Q: What surface of the target, a bacterial VOC domain-containing protein, does this nanobody cover?

Target: MSKGVLHHLELYVSDLDRTVEFWGWLLEALGYKPFQKWEKGRSWKLDETYIVFVQTEERFLDIPYHRCRVGLNHLAFHGESRAQIDDLTVRLENRGINVLYKDQHPYAGGNMHYAVYFEDPDRIKVEVVAPKD

Starting nanobody: EVKLVESGGGLVQPGGSLRLSCAASGFTFSTSFMAWYRQTPGKQRDLVADITAVGKTRYGDSVKGRFTISRDNTKNTVYLQMNSLKPEDTAVYYCTAETPSGDSYAHDIESWGQGTQVTVSS

This is the structural model for those sequences.
């Protein structure tokens, strides 16, 4: 029945240990479960979709991620409710995670779009968005 | 309106020091990614240093150990302390920031100041 739903995404990251600490916490809070683990990578899975993080080799670390360059700007995940977004925002701040667009939060994506935006350890932008009522 | 205003440039002798400042307004400074670039005429811009909202820093190879980037969120200002200056550090220095675009839909752009000239010569 699949119509081209995302099967998986693979991200190369600067420091896998820091990535795992951040993304493991976040993805499990969003209902993902650990999936694959090997020396250079880890993944988490929800239903049929999984996300993979791979340690970038030293020789490719000289040009870090930047979300204004060609490539990925951000990842967005479905949240369950506005209340979940509010709770997540508090937990992000308590963990010292950089929450973006504070002057417009929780409507930085528009007045009909209830979401939190924040950064992972490589400054990859992450969004969690509540369903429309 | 986003504004980035650099100051502190000037003429200095080799081995000297300068401190550049960049005053920021028109966006939320405390969560922003800030950087210093430099450019000589006819050449591409080079990264000098950058600093994350949480204070993690990175430096270009030619300035590492001599330059220090810092930020003061109470003054909405980023600094570049430049020590042991060399003639090859002569350039226009630009402050940059990742800022929301003018449409406020969580799109990022790279905003630039007007630059401040640093000249290192005897």
């Amino acid at each position: 029945m699949s119509k081209g739903v995302l099967h998986h995404l693979e991200l190369y990251v600067s420091d896998l240990d820091r990535t795992v600490e951040f993304w493991g916490w976040l993805l499990e809070a969003l209902g993902y479960k650990p999936f694959q683990k090997w020396e250079k990578g880890r993944s988490w899975k929800l239903d049929e979709t999984y996300i993979v993080f791979v340690q970038t080799e030293e020789r490719f670390l000289d040009i870090p991620y930047h979300r204004c360059r060609v490539g990925l700007n951000h990842l967005a995940f479905h949240g369950e409710s506005r209340a979940q977004i509010d709770d997540l925002t508090v937990r992000l701040e308590n963990r010292g995670i950089n929450v973006l667009y504070k002057d417009q939060h929780p409507y930085a994506g528009g007045n009909m779009h209830y979401a939190v935006y924040f950064e992972d350890p490589d400054r990859i932008k992450v969004e969690v968005v509540a369903p429309k009522d | 309106e986003v504004k980035l205003v650099e100051s502190g440039g000037g003429l200095v002798q080799p081995g000297g020091s300068l401190r550049l400042s960049c005053a920021a307004s028109g966006f939320t400074f405390s969560t922003s990614f800030m950087a210093w670039y430099r450019q000589t005429p006819g050449k591409q811009r080079d990264l000098v240093a950058d600093i994350t909202a949480v204070g993690k820093t990175r430096y270009g190879d030619s300035v590492k150990g001599r330059f220090t980037i810092s930020r003061d969120n109470t003054k909405n200002t980023v600094y570049l302390q430049m020590n042991s200056l060399k003639p090859e550090d002569t350039a226009v220095y630009y402050c940059t920031a990742e800022t929301p675009s003018g449409d406020s839909y969580a799109h990022d752009i790279e905003s630039w100041g007007q630059g401040t000239q640093v000249t290192v010569s005897s």

A: It covers loops and adjoining strands bearing charged, polar and aromatic side chains. All structures and binding effects here are computed, and none has been tested experimentally.

Q: A106D/E110G: keep or toss, binding-wise?

A: Toss; predicted binding worsens greatly, with no reliable pose. Binder Ala106 originally nestles against target Tyr101, Ala108 and Tyr117, where a charge may fit poorly. Binder Glu110 only grazes the target, but its loss could contribute.

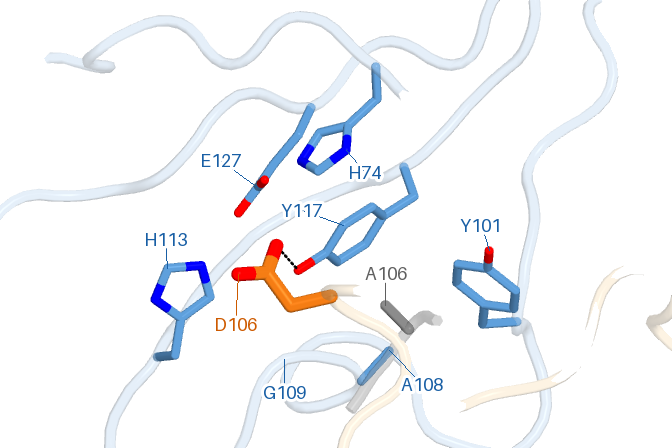
A106D, with the old side chain gray, the new one orange, and target residues including Tyr101, Ala108 and Tyr117 blue. In every panel, a dashed line is a polar contact in that particular model; only those that persist from model to model count as bonds in the text.

Q: Does T52S/R58L make this a weaker binder?

A: Yes, it is predicted to be weaker. Binder Thr52 rests against target Arg123, and binder Arg58 against target Pro64. Shorter side chains might lose that packing, though the mutant's placement is uncertain.

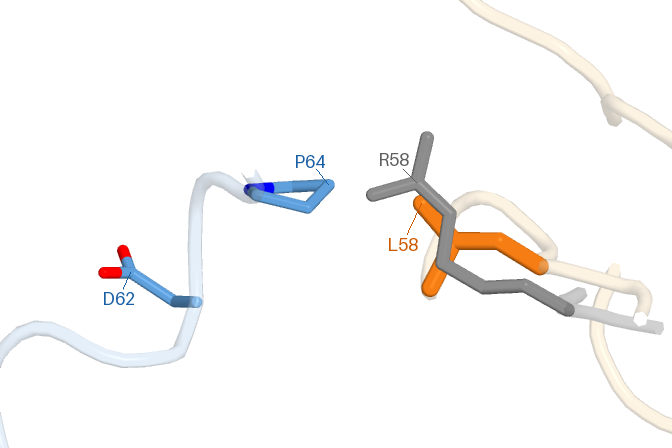
R58L beside target Asp62 and Pro64.

Q: How would you rate T52V/R58Q?

A: Very harmful, by prediction. Valine keeps threonine's shape without its hydroxyl, and glutamine removes arginine's charge. With no trustworthy pose, neither can be singled out.

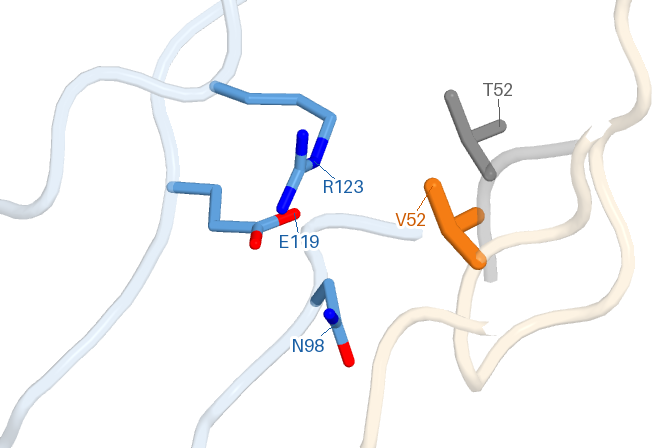
T52V near target Asn98, Glu119 and Arg123.

Q: Up, down, or flat: how does V54S/K56I affect binding?

A: About flat, in the model. Binder Val54 only brushes target Gly96, and binder Lys56 lies near the similarly charged target Arg18. Neither replacement makes a lasting contact, and the starting design stays.

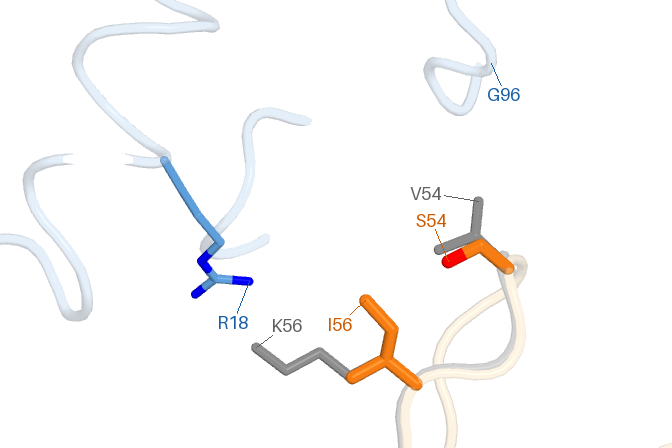
V54S/K56I with target Arg18 and Gly96.

Q: Which label fits F33M/E98D: beneficial, detrimental, or neutral?

A: Strongly detrimental, as computed, leaving no dependable pose. Binder Phe33 leans on target Arg123, while binder Glu98 forms salt bridges with target Arg67 and Arg123. Aspartate keeps the charge but may lack the reach.

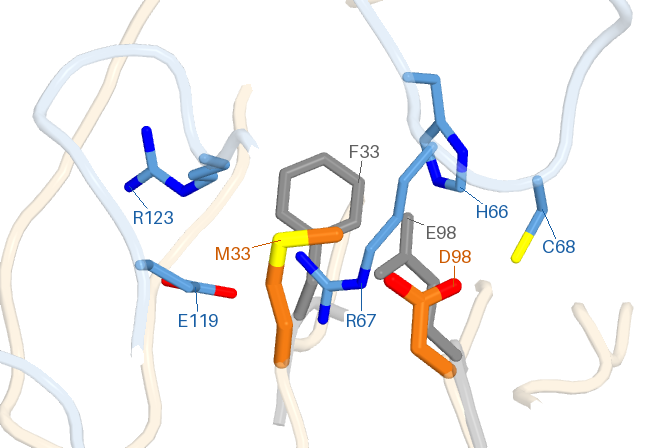
F33M/E98D near target His66, Arg67 and Arg123.

Q: In the model, does E98Q/I109F tighten or loosen the complex?

A: It loosens it greatly, and no clear pose emerges. Glutamine cannot form binder Glu98's salt bridges, and phenylalanine adds bulk where binder Ile109 skims target Cys68. Either could be responsible.

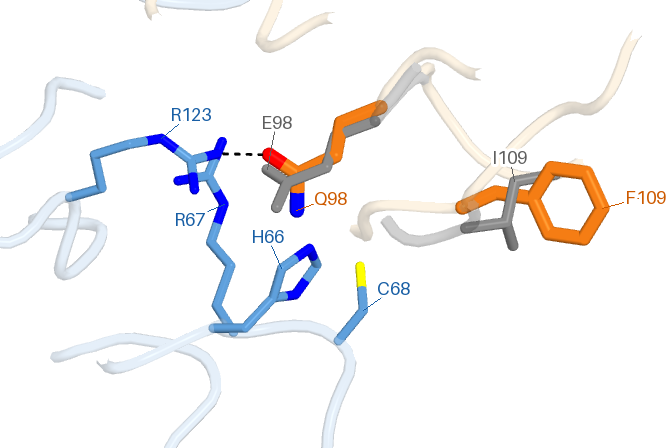
E98Q/I109F with target His66, Arg67, Cys68 and Arg123.

Q: E98W/P100D: keep or toss?

A: Toss; expected binding falls sharply, and the placement is unresolved. In the binder's CDR3 loop, a bulky ring replaces the salt-bridging glutamate, and a charge replaces the proline lying against target Tyr101. Both plausibly hurt.

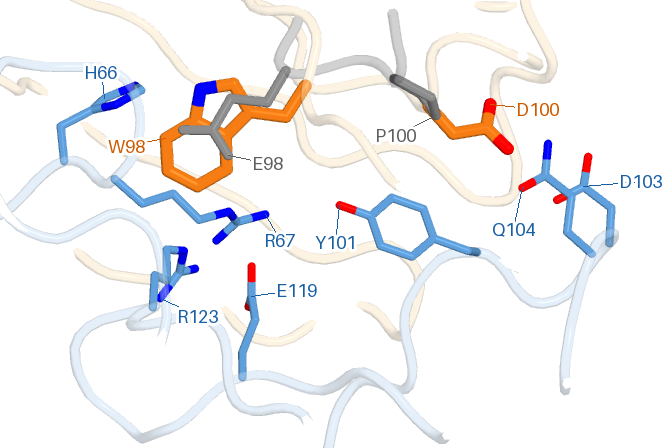
E98W/P100D near target Arg67, Tyr101 and Arg123.

Q: Does F33N/K56N weaken the binder?

A: No, it is predicted to be stronger, and becomes the best design so far. Binder Asn33 trades packing against target Arg123 for hydrogen bonds to target Asn98 and Glu119, while binder Asn56 removes a positive charge near target Arg18.

The pose also shifts. Binder Asp50 gains a salt bridge to target Arg123, and binder Val54 meets target Asn98. Binder Thr31 loses its contacts, and binder Arg58 leaves target Pro64 for the like-charged Arg123. Better polar pairing may explain the gain, but neither swap is isolated.

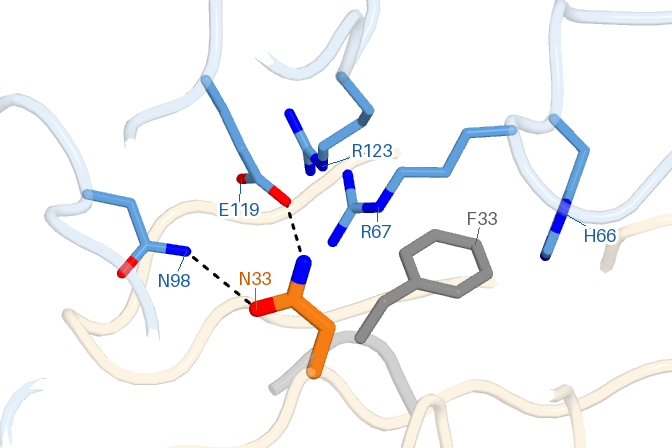
F33N with target Asn98, Glu119 and Arg123.

Q: On that background, how does T28Y/E98S rate?

A: Harmful, most likely, on the prediction. Binder Tyr28 touches target Asp103 without threonine's hydrogen bond. Binder Ser98 loses the bonds to target His66 and Arg67. New packing between binder Leu47 and target Pro64 apparently cannot compensate.

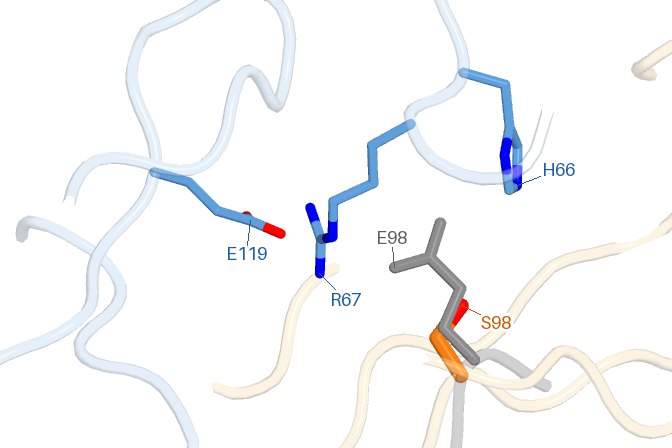
E98S near target His66, Arg67 and Glu119.

Q: Up, down, or flat for T52N/Y105H?

A: Roughly flat, as modelled, so it is not carried forward. Binder Asn52 adds a hydrogen bond to target Glu119, and binder His105 packs as the tyrosine does. Binder Thr28 loses its bond to target Asp103, perhaps offsetting the addition.

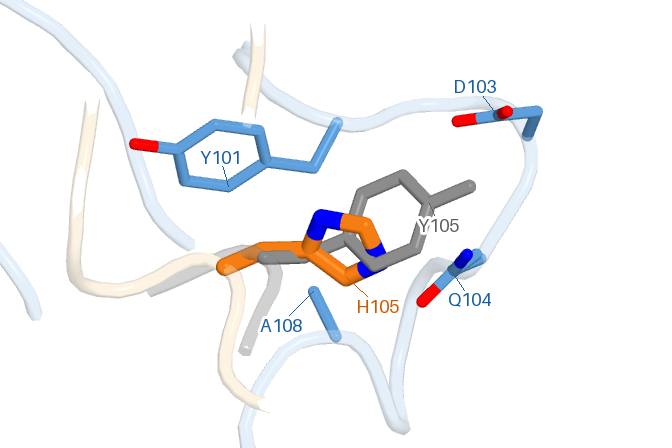
Y105H beside target Tyr101, Gln104 and Ala108.

Q: Is N56I/Y105H beneficial, detrimental, or neutral?

A: Neutral, by prediction, and it is set aside. Backbone hydrogen bonds link binder Ile56 to target Arg123 and binder His105 to target Ala108. However, binder Tyr105's packing disappears, as does binder Glu98's hydrogen bond to target His66.

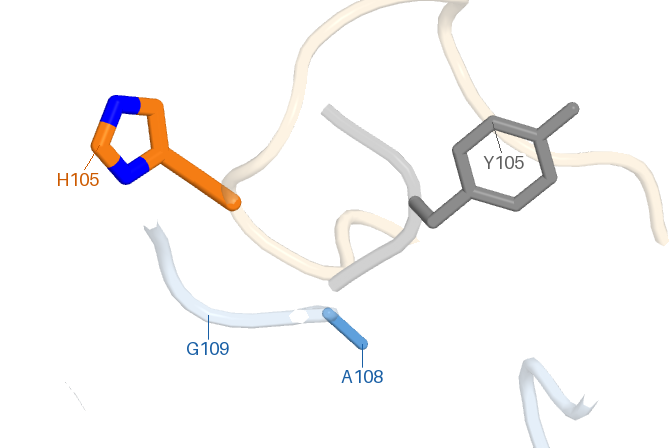
Y105H near target Ala108 and Gly109, with the old binder laid onto the new pose.

Q: Does T28R/N56S tighten or loosen the modelled complex?

A: Neither, so the best design so far stands. Binder Arg28 lies against target Asp103, losing the hydrogen bond without forming a salt bridge. Binder Ser56 gains a backbone hydrogen bond with target Arg123, possibly balancing that loss.

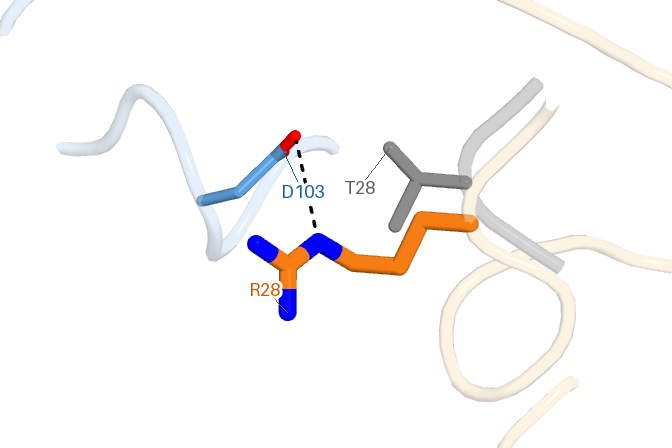
T28R beside target Asp103.

Q: V54L/A106S: keep or toss?

A: Toss; computed binding worsens. Binder Leu54 still touches target Asn98, and binder Ser106 retains alanine's contacts with target Tyr117 and Lys125. The contacts do not explain the decline.

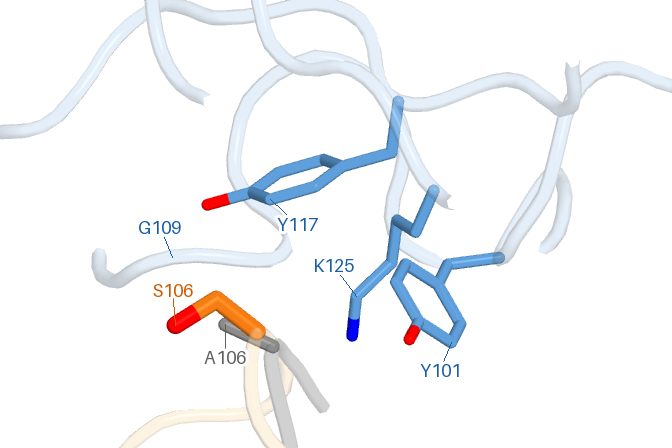
A106S near target Tyr101, Tyr117 and Lys125.

Q: Does A53N/D108M make a weaker binder?

A: Yes, far weaker in the prediction, with no convincing pose. Binder Asp108 forms salt bridges with target Arg67 and Lys125 and a hydrogen bond with target Tyr101, which methionine is ill suited to replace. Binder Ala53 hardly reaches target Asn98, though enlarging it could also matter.

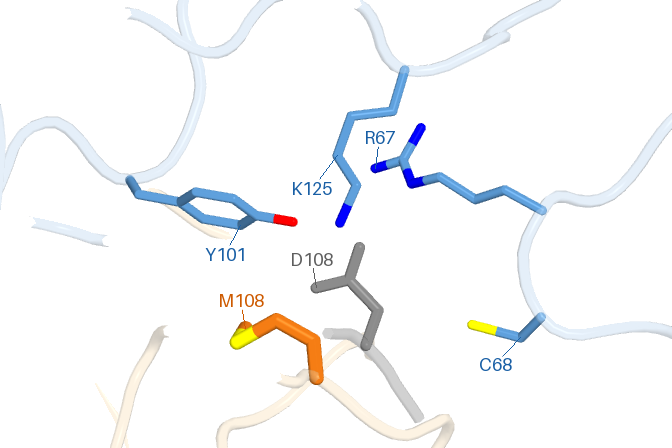
D108M with target Arg67, Tyr101 and Lys125.

Q: What is your rating of R58W/D108L?

A: Very harmful, the model suggests, and the pose is uncertain. Tryptophan removes a like charge beside target Arg123, but leucine leaves target Arg67 and Lys125 facing a greasy side chain instead of an acid, probably the greater effect.

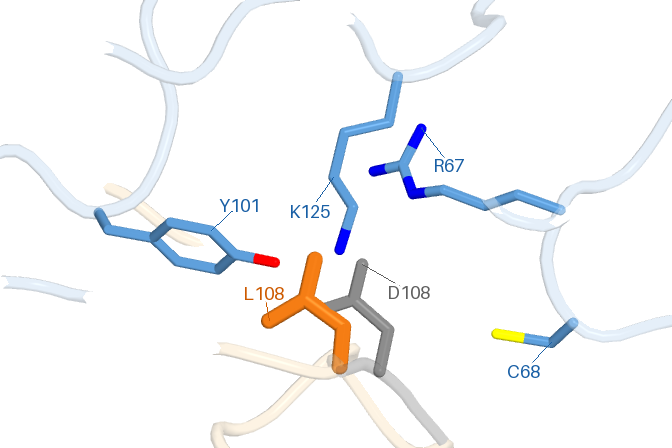
D108L with target Arg67, Tyr101 and Lys125.

Q: Does binding go up, down, or stay flat with T52L/V54T?

A: Far down, as predicted. Both binder positions still pack against target Asn98, and position 52 against target Arg123, so the contacts offer no clear cause.

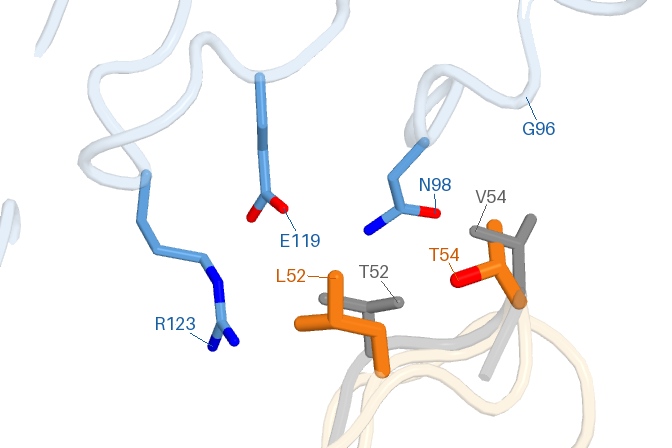
T52L/V54T near target Gly96, Asn98, Glu119 and Arg123.

Q: Which label suits V54N/P100L: beneficial, detrimental, or neutral?

A: Beneficial, by prediction, making it the best design so far. Binder Asn54 stays against target Asn98 and adds a hydrogen bond to the backbone of target Gly96. Binder Leu100 reaches target Tyr101, which the proline no longer touches steadily in this background.

Binder Asn56 also bonds to target Gly96, and binder Thr31 to target Asp103, although binder Glu98 loses its hydrogen bond to target His66. Either swap, or both, may supply the gain.

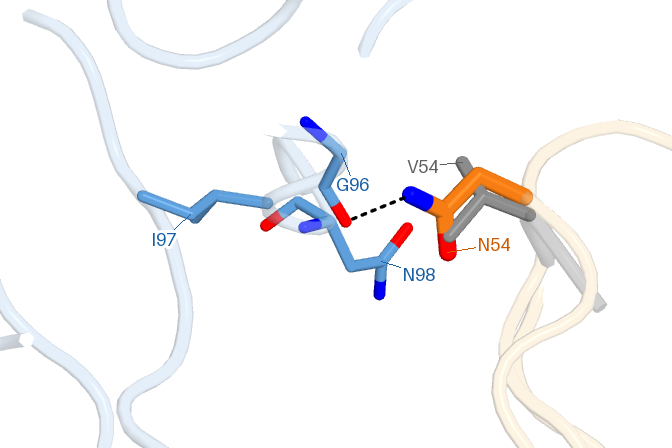
V54N beside target Gly96, Ile97 and Asn98.

Q: Which design comes out best overall?

A: The one carrying F33N/V54N/K56N/P100L. It is predicted to bind far better than the start, with moderate confidence in its interface.

Its sequence: EVKLVESGGGLVQPGGSLRLSCAASGFTFSTSNMAWYRQTPGKQRDLVADITANGNTRYGDSVKGRFTISRDNTKNTVYLQMNSLKPEDTAVYYCTAETLSGDSYAHDIESWGQGTQVTVSS

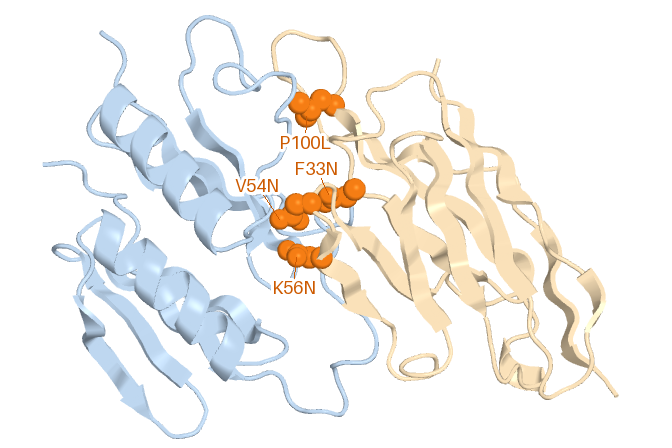
The final complex, with the target pale blue, the binder pale orange and the F33N/V54N/K56N/P100L side chains as orange spheres.

Q: What does this target want from a binder?

A: The predictions favor acids facing its basic residues: binder Glu98 at target Arg67, binder Asp108 at target Lys125, and binder Asp50 at target Arg123.

Around these, they favor compact hydrogen-bonding side chains. In the binder's CDR1, Thr28 and Thr31 pair with target Asp103, and Asn33 with target Asn98 and Glu119. In its CDR2, Asn54 and Asn56 meet the backbone of target Gly96. Binder Leu100 adds hydrophobic packing against target Tyr101.

They argue against replacing binder Glu98 or Asp108, or putting a larger, polar residue in place of binder Ala106. Every such mutant fares worse, although each carries a second swap, so the blame remains an inference.